# Designing a minibinder for 6-phosphogluconolactonase

The target, 6-phosphogluconolactonase: MATPITVLSSAAQIGEVVAEQILDRLAAADRYVVGFPAGRSATPVAAALGRLALQRGVRVDGLQVVMMDEYVTGQAGQWELLSPSTPHSCIGWAQRNLLGPLGLRQDSLVAPDPNEPGALEHEVLALGGIDLFLLASGQGDGHVALNGPGTPRDAPTRVVKLPESTRRDNLSTFPHLQSPADVPTYGVTIGTAELAELSHSVAMLLWGPNKAYAFDRVRQADSYDPMWPATIVHDCRNALIYADEEAAPKSEREGVS

The starting binder, 63 residues long: MKKTKSWQKRPGETDEEKFKRRYKQKKEWQKYSALFIKAGDDSYQGLDYFEFMELVKKKFLGE

The site centers on a target loop running from Pro152 to Thr157. Nearby helices supply the acidic Glu121, Glu194 and Glu197, while strands present Trp79, Arg158, Val159 and Tyr186. The binder meets this surface with its first helix, its loops and a little of its second helix.

All structures and outcomes here are computed, and no experiment backs them. Each candidate is a single edit to the best design so far, called the reference.

1. W29L changes a tryptophan in the binder's first helix that rests against the target's Pro152, Asp154, Ala155 and Pro156. Following this edit, the target is predicted to be bound less well than by the reference. Leu29 reaches only Pro156, which suggests that the broad indole ring covers this loop in a way the smaller side chain cannot. Trp29 stays.

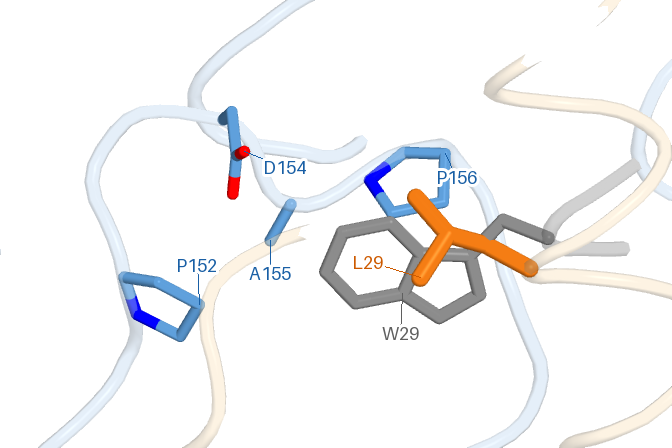
W29L beside target Pro152, Asp154, Ala155 and Pro156, with the old side chain gray, the new one orange and target residues blue. The close-ups each come from a single predicted structure, whose polar contacts are dashed; only those that persist from model to model count as bonds in the text.

2. R22H replaces a first-helix arginine that forms a salt bridge with target Glu197 and a hydrogen bond to the backbone of target Asp154. The edit weakens predicted affinity and is dropped. His22 hydrogen-bonds to Glu197, but the link to Asp154 disappears, and binder Trp29 loses much of its hold on the loop. Arginine's length and charge probably let it span the target's helix and loop.

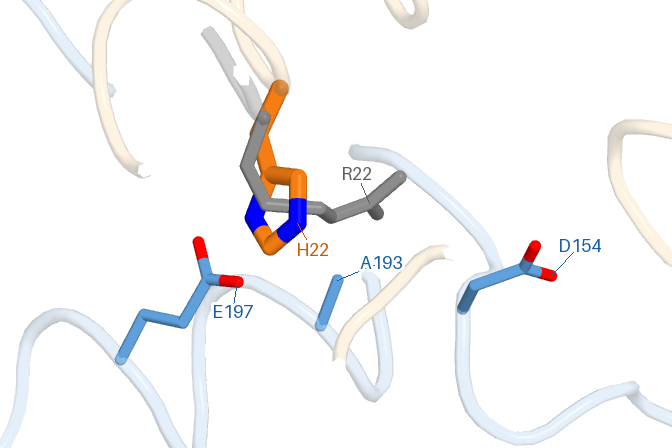
R22H with target Asp154, Ala193 and Glu197.

3. D48R reverses the charge of a binder loop residue that only grazes target Pro152 and Asp154. What this does to modelled binding is weaken it, so Asp48 remains. Arg48 is just as peripheral, but binder Trp29 trades target Pro152, Asp154 and Ala155 for Arg158. The cost may therefore be indirect, through a disturbed tryptophan.

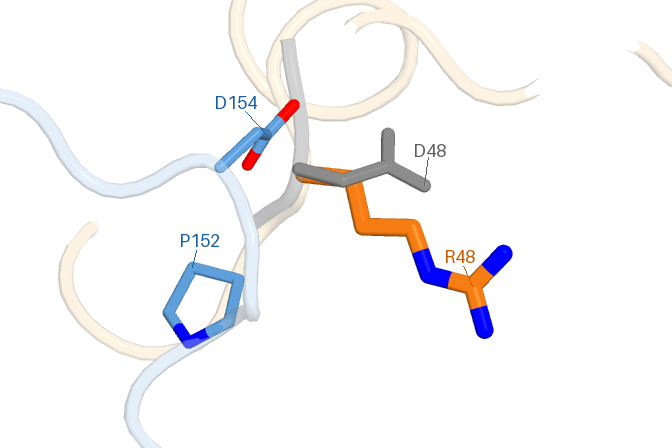
D48R with target Pro152 and Asp154.

4. K26P edits a first-helix lysine that makes salt bridges with target Glu121, Glu194 and Glu197 and leans on Pro156. The prediction is a large impairment, and the edit is discarded. The candidate cannot be placed on the target with confidence. Proline removes the charge facing the acidic patch and also tends to break helices, and either effect could be responsible.

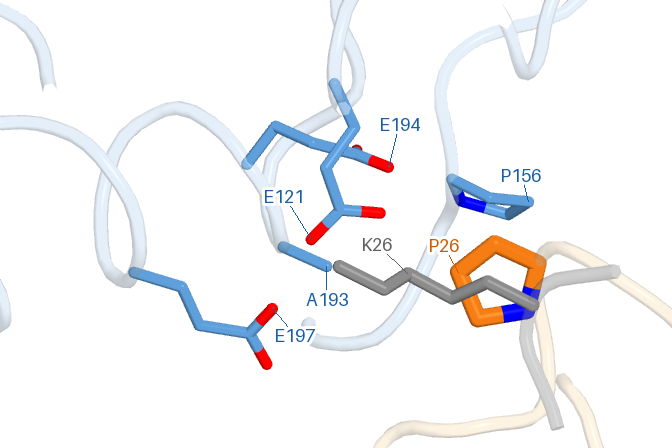
K26P laid onto the earlier design's pose, with target Glu121, Pro156, Ala193, Glu194 and Glu197.

5. D48N returns to the binder aspartate at the edge of target Pro152 and Asp154, this time neutralizing it. The candidate is expected to bind on par with the reference, which stands. Asn48 makes the same faint contacts, and binder Trp29 keeps its own. The negative charge thus seems dispensable, and the trouble with D48R more likely lies in arginine's bulk or positive charge.

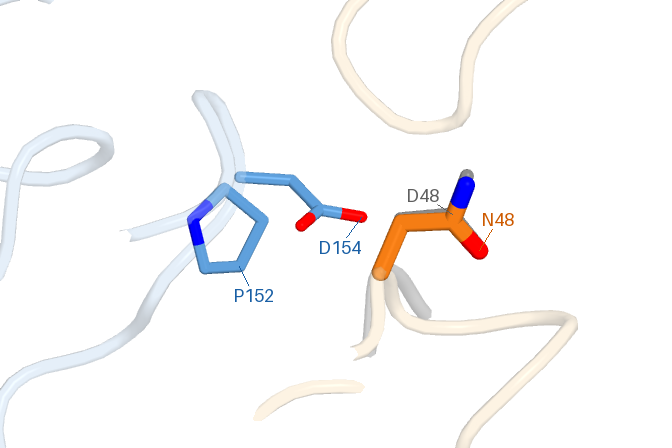
D48N with target Pro152 and Asp154.

6. A39K replaces a first-helix alanine that has no lasting contact with the target. With this edit, the target is predicted to be bound better, and the candidate becomes the reference. Lys39 makes no lasting contact either, so the interface does not explain the gain. An effect on the binder's own helix or overall charge is possible.

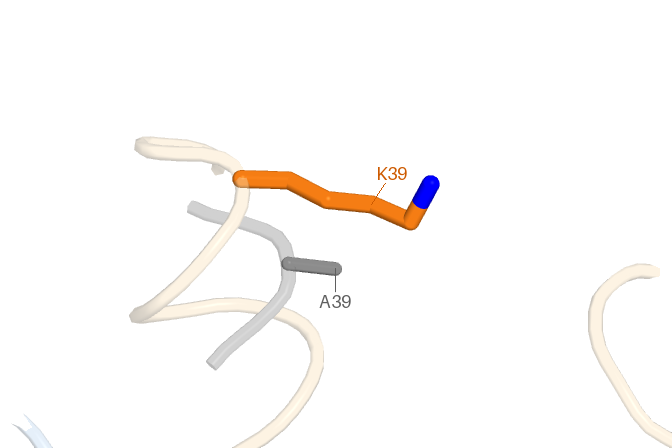
A39K, with no target residue near enough to be drawn.

7. Q45S shortens a binder loop glutamine that lies against target Val160 and hydrogen-bonds to the backbone of Lys161. Computed affinity stays about where it is, and the edit is not kept. Ser45 has no stable contact with the target, and binder Asp42 no longer nestles against Lys161. These contacts apparently contribute little.

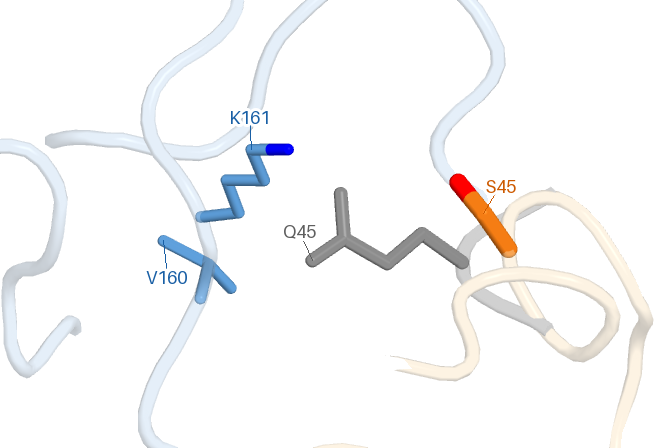
Q45S with target Val160 and Lys161.

8. L47V trims a binder loop leucine that brushes target Pro152. Its predicted effect is to leave binding much as it is, so Leu47 stays. Val47 brushes the same proline, and a hydrogen bond gained between binder Tyr44 and the backbone of target Val159 brings no evident benefit.

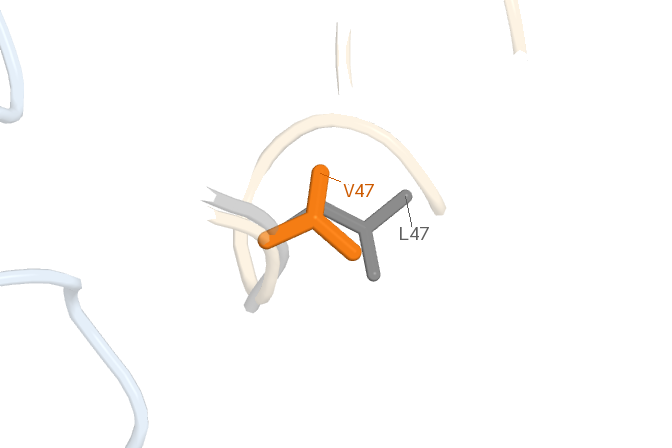
L47V, with no target residue close enough to appear.

9. I37M alters a first-helix isoleucine seated against target Trp79, Val159 and Tyr186. In the model this is a probable wash, and the reference is unchanged. Met37 keeps Val159 and Tyr186 while exchanging Trp79 for the target's Ala76 and Val160. One set of hydrophobic contacts seems to substitute for another.

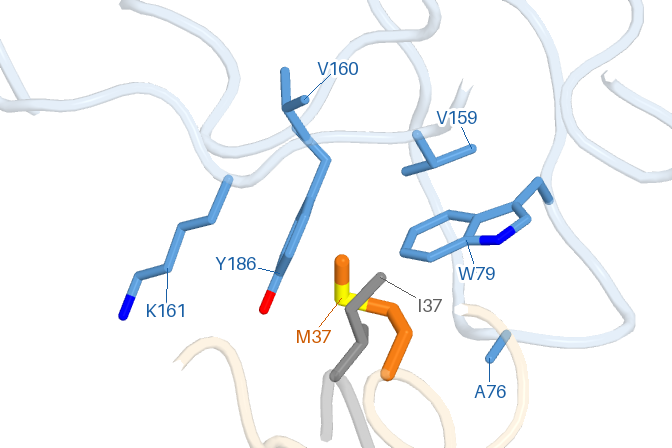
I37M with target Ala76, Trp79, Val159, Val160, Lys161 and Tyr186.

10. Q45E puts an acid in place of the binder glutamine that contacts target Val160 and the Lys161 backbone. This candidate is predicted to bind more tightly and becomes the reference, with A39K carried along. Glu45 gives up those interactions and only skims Lys161, while binder Gln30 gains contact with target Pro156. Attraction to the lysine is conceivable, but no salt bridge from Glu45 appears, and the cause remains unclear.

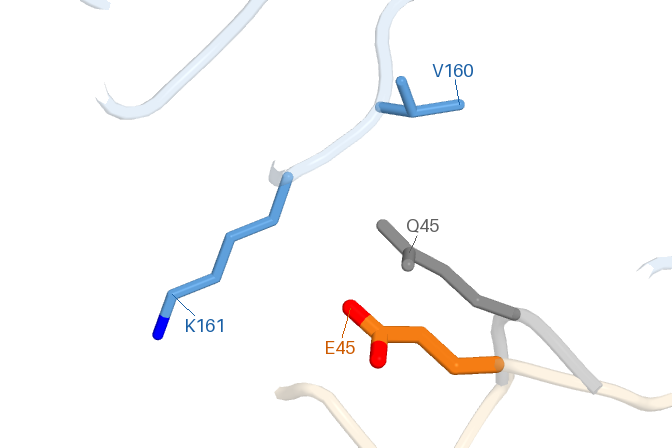
Q45E with target Val160 and Lys161.

11. E45M swaps that new glutamate, at the fringe of target Lys161, for an uncharged side chain. After the edit, the target is expected to be bound about as well as by the reference, which keeps Glu45. Met45 touches Lys161 just as lightly. Since methionine matches glutamate, negative charge is unlikely to be the whole reason for the previous gain.

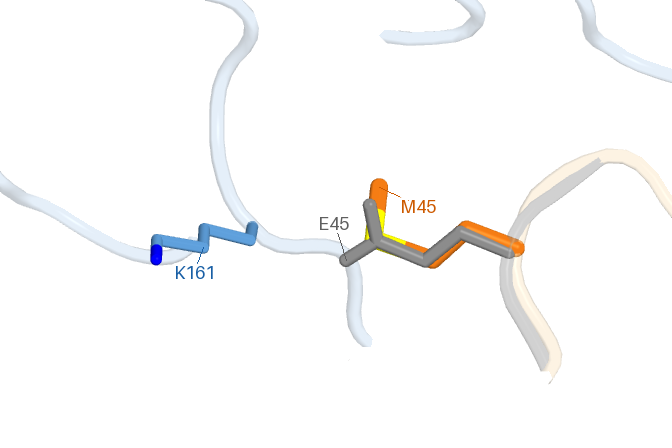
E45M with target Lys161.

12. L47I replaces the binder leucine that brushes target Pro152 with its isomer. Predicted affinity falls sharply, and Leu47 is retained. Ile47 has the same marginal contact, so the contacts offer no explanation. Branching next to the backbone is not a sufficient answer either, because valine shares that feature and is tolerated in an earlier reference.

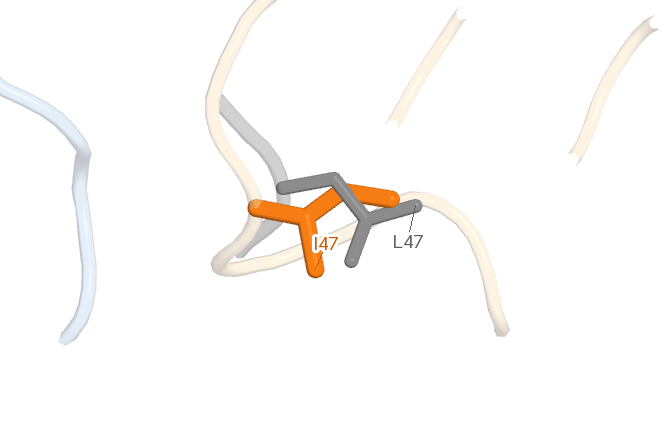
L47I, with no target residue within drawing range.

13. I37L reshapes the binder side chain that sits against target Trp79, Val159 and Tyr186. What this does to computed binding is very little, and Ile37 stays. Leu37 holds on to Val159 alone. Elsewhere, binder Tyr23 picks up target Glu121, and binder Lys26 loses its salt bridge with target Glu194. Together with I37M, this suggests that the position accepts several hydrophobic shapes.

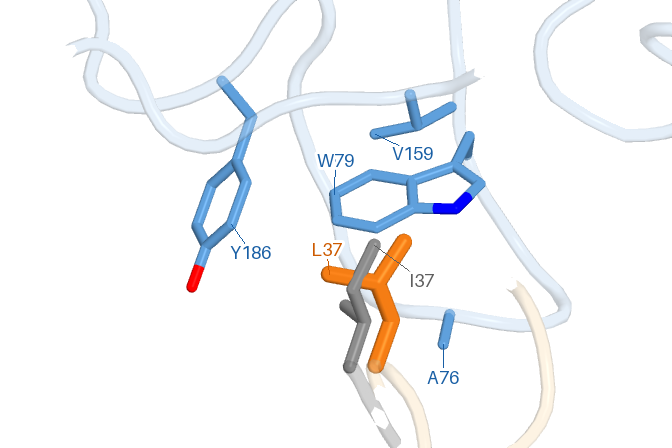
I37L with target Ala76, Trp79, Val159 and Tyr186.

14. S33H enlarges a first-helix serine that makes no consistent contact with the target. The prediction is an improvement, and this candidate becomes the reference. His33 lies against target Arg158 and hydrogen-bonds to the backbone of Val159. Binder Phe19 also gains target Leu198, and binder Tyr23 gains target Glu121 and Leu125, although the binder's Lys26 and Ile37 let go of target Glu194 and Val159, respectively. Histidine probably bridges a gap that serine is too short to cross, bringing both a flat ring and a polar nitrogen to the strand.

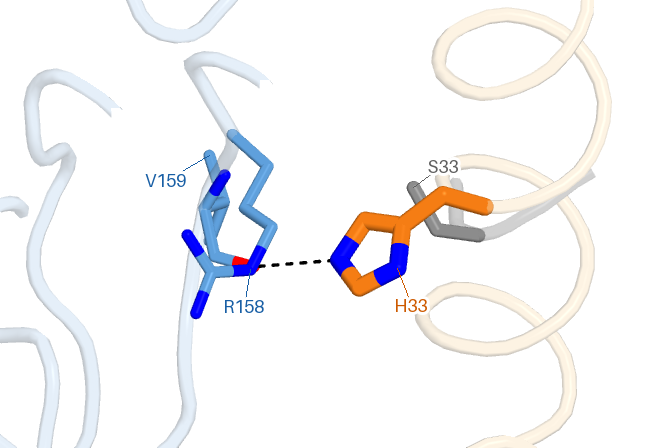
S33H with target Arg158 and Val159.

15. Y49R changes a tyrosine in the binder's second helix whose backbone hydrogen-bonds to target Asp154. The candidate is predicted to bind more loosely than the reference and is set aside. Arg49 keeps the backbone bond, while binder Gln30 loses contact with target Pro117. The local contacts do not account for the loss, though the aromatic ring may help support the binder's fold.

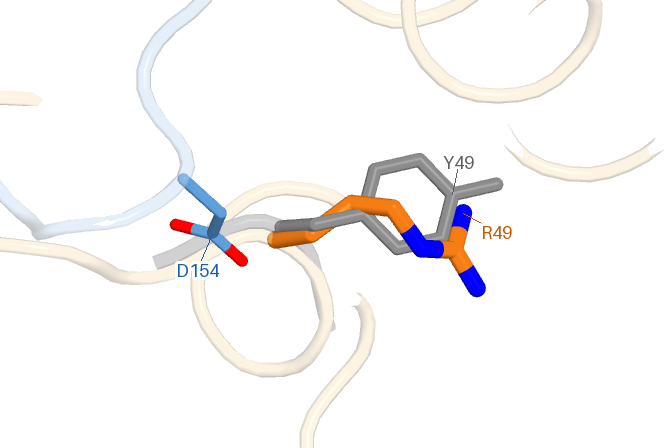
Y49R with target Asp154.

16. K38Y puts an aromatic ring in place of a first-helix lysine that rests on target Ala76. Following the edit, the target is predicted to be bound about equally well, so Lys38 stays. Tyr38 rests on the same alanine and apparently finds nothing more to engage.

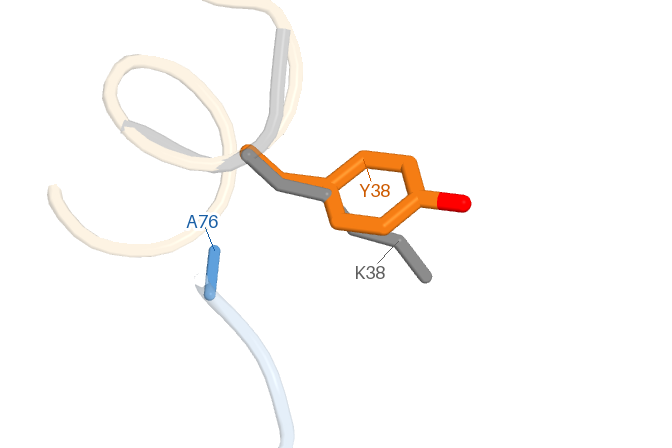
K38Y with target Ala76.

The best design overall is candidate 14, which carries S33H, A39K and Q45E. It is predicted to bind far better than the starting design, and its interface is modelled with confidence.

Its sequence: MKKTKSWQKRPGETDEEKFKRRYKQKKEWQKYHALFIKKGDDSYEGLDYFEFMELVKKKFLGE

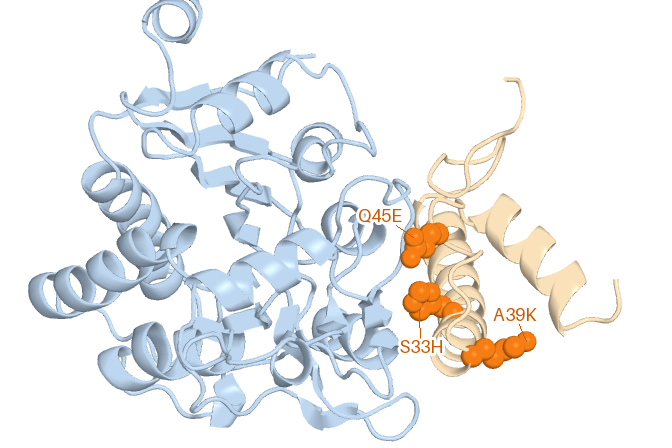
The whole final complex, with the target pale blue, the binder pale orange and the side chains changed by S33H, A39K and Q45E as orange spheres.

The predictions favor a binder whose first helix carries most of the interface. It needs a broad aromatic side chain at position 29 to cover the target loop from Pro152 to Pro156, and long, positive side chains at 22 and 26 to meet target Glu197 and Glu121. Histidine at 33 extends the contact to the target's Arg158 and Val159, and position 37 does about equally well with isoleucine, leucine or methionine. The binder's Ser6, Trp7, Phe19, Tyr23 and Gln30 also touch the target, but no edit tests them.

Around the edges, the predictions favor lysine at binder position 39 and glutamate or methionine at 45, for reasons the contacts leave open. They argue against leucine at 29, histidine at 22 and arginine at 48 or 49, and most strongly against proline at 26 and isoleucine at 47.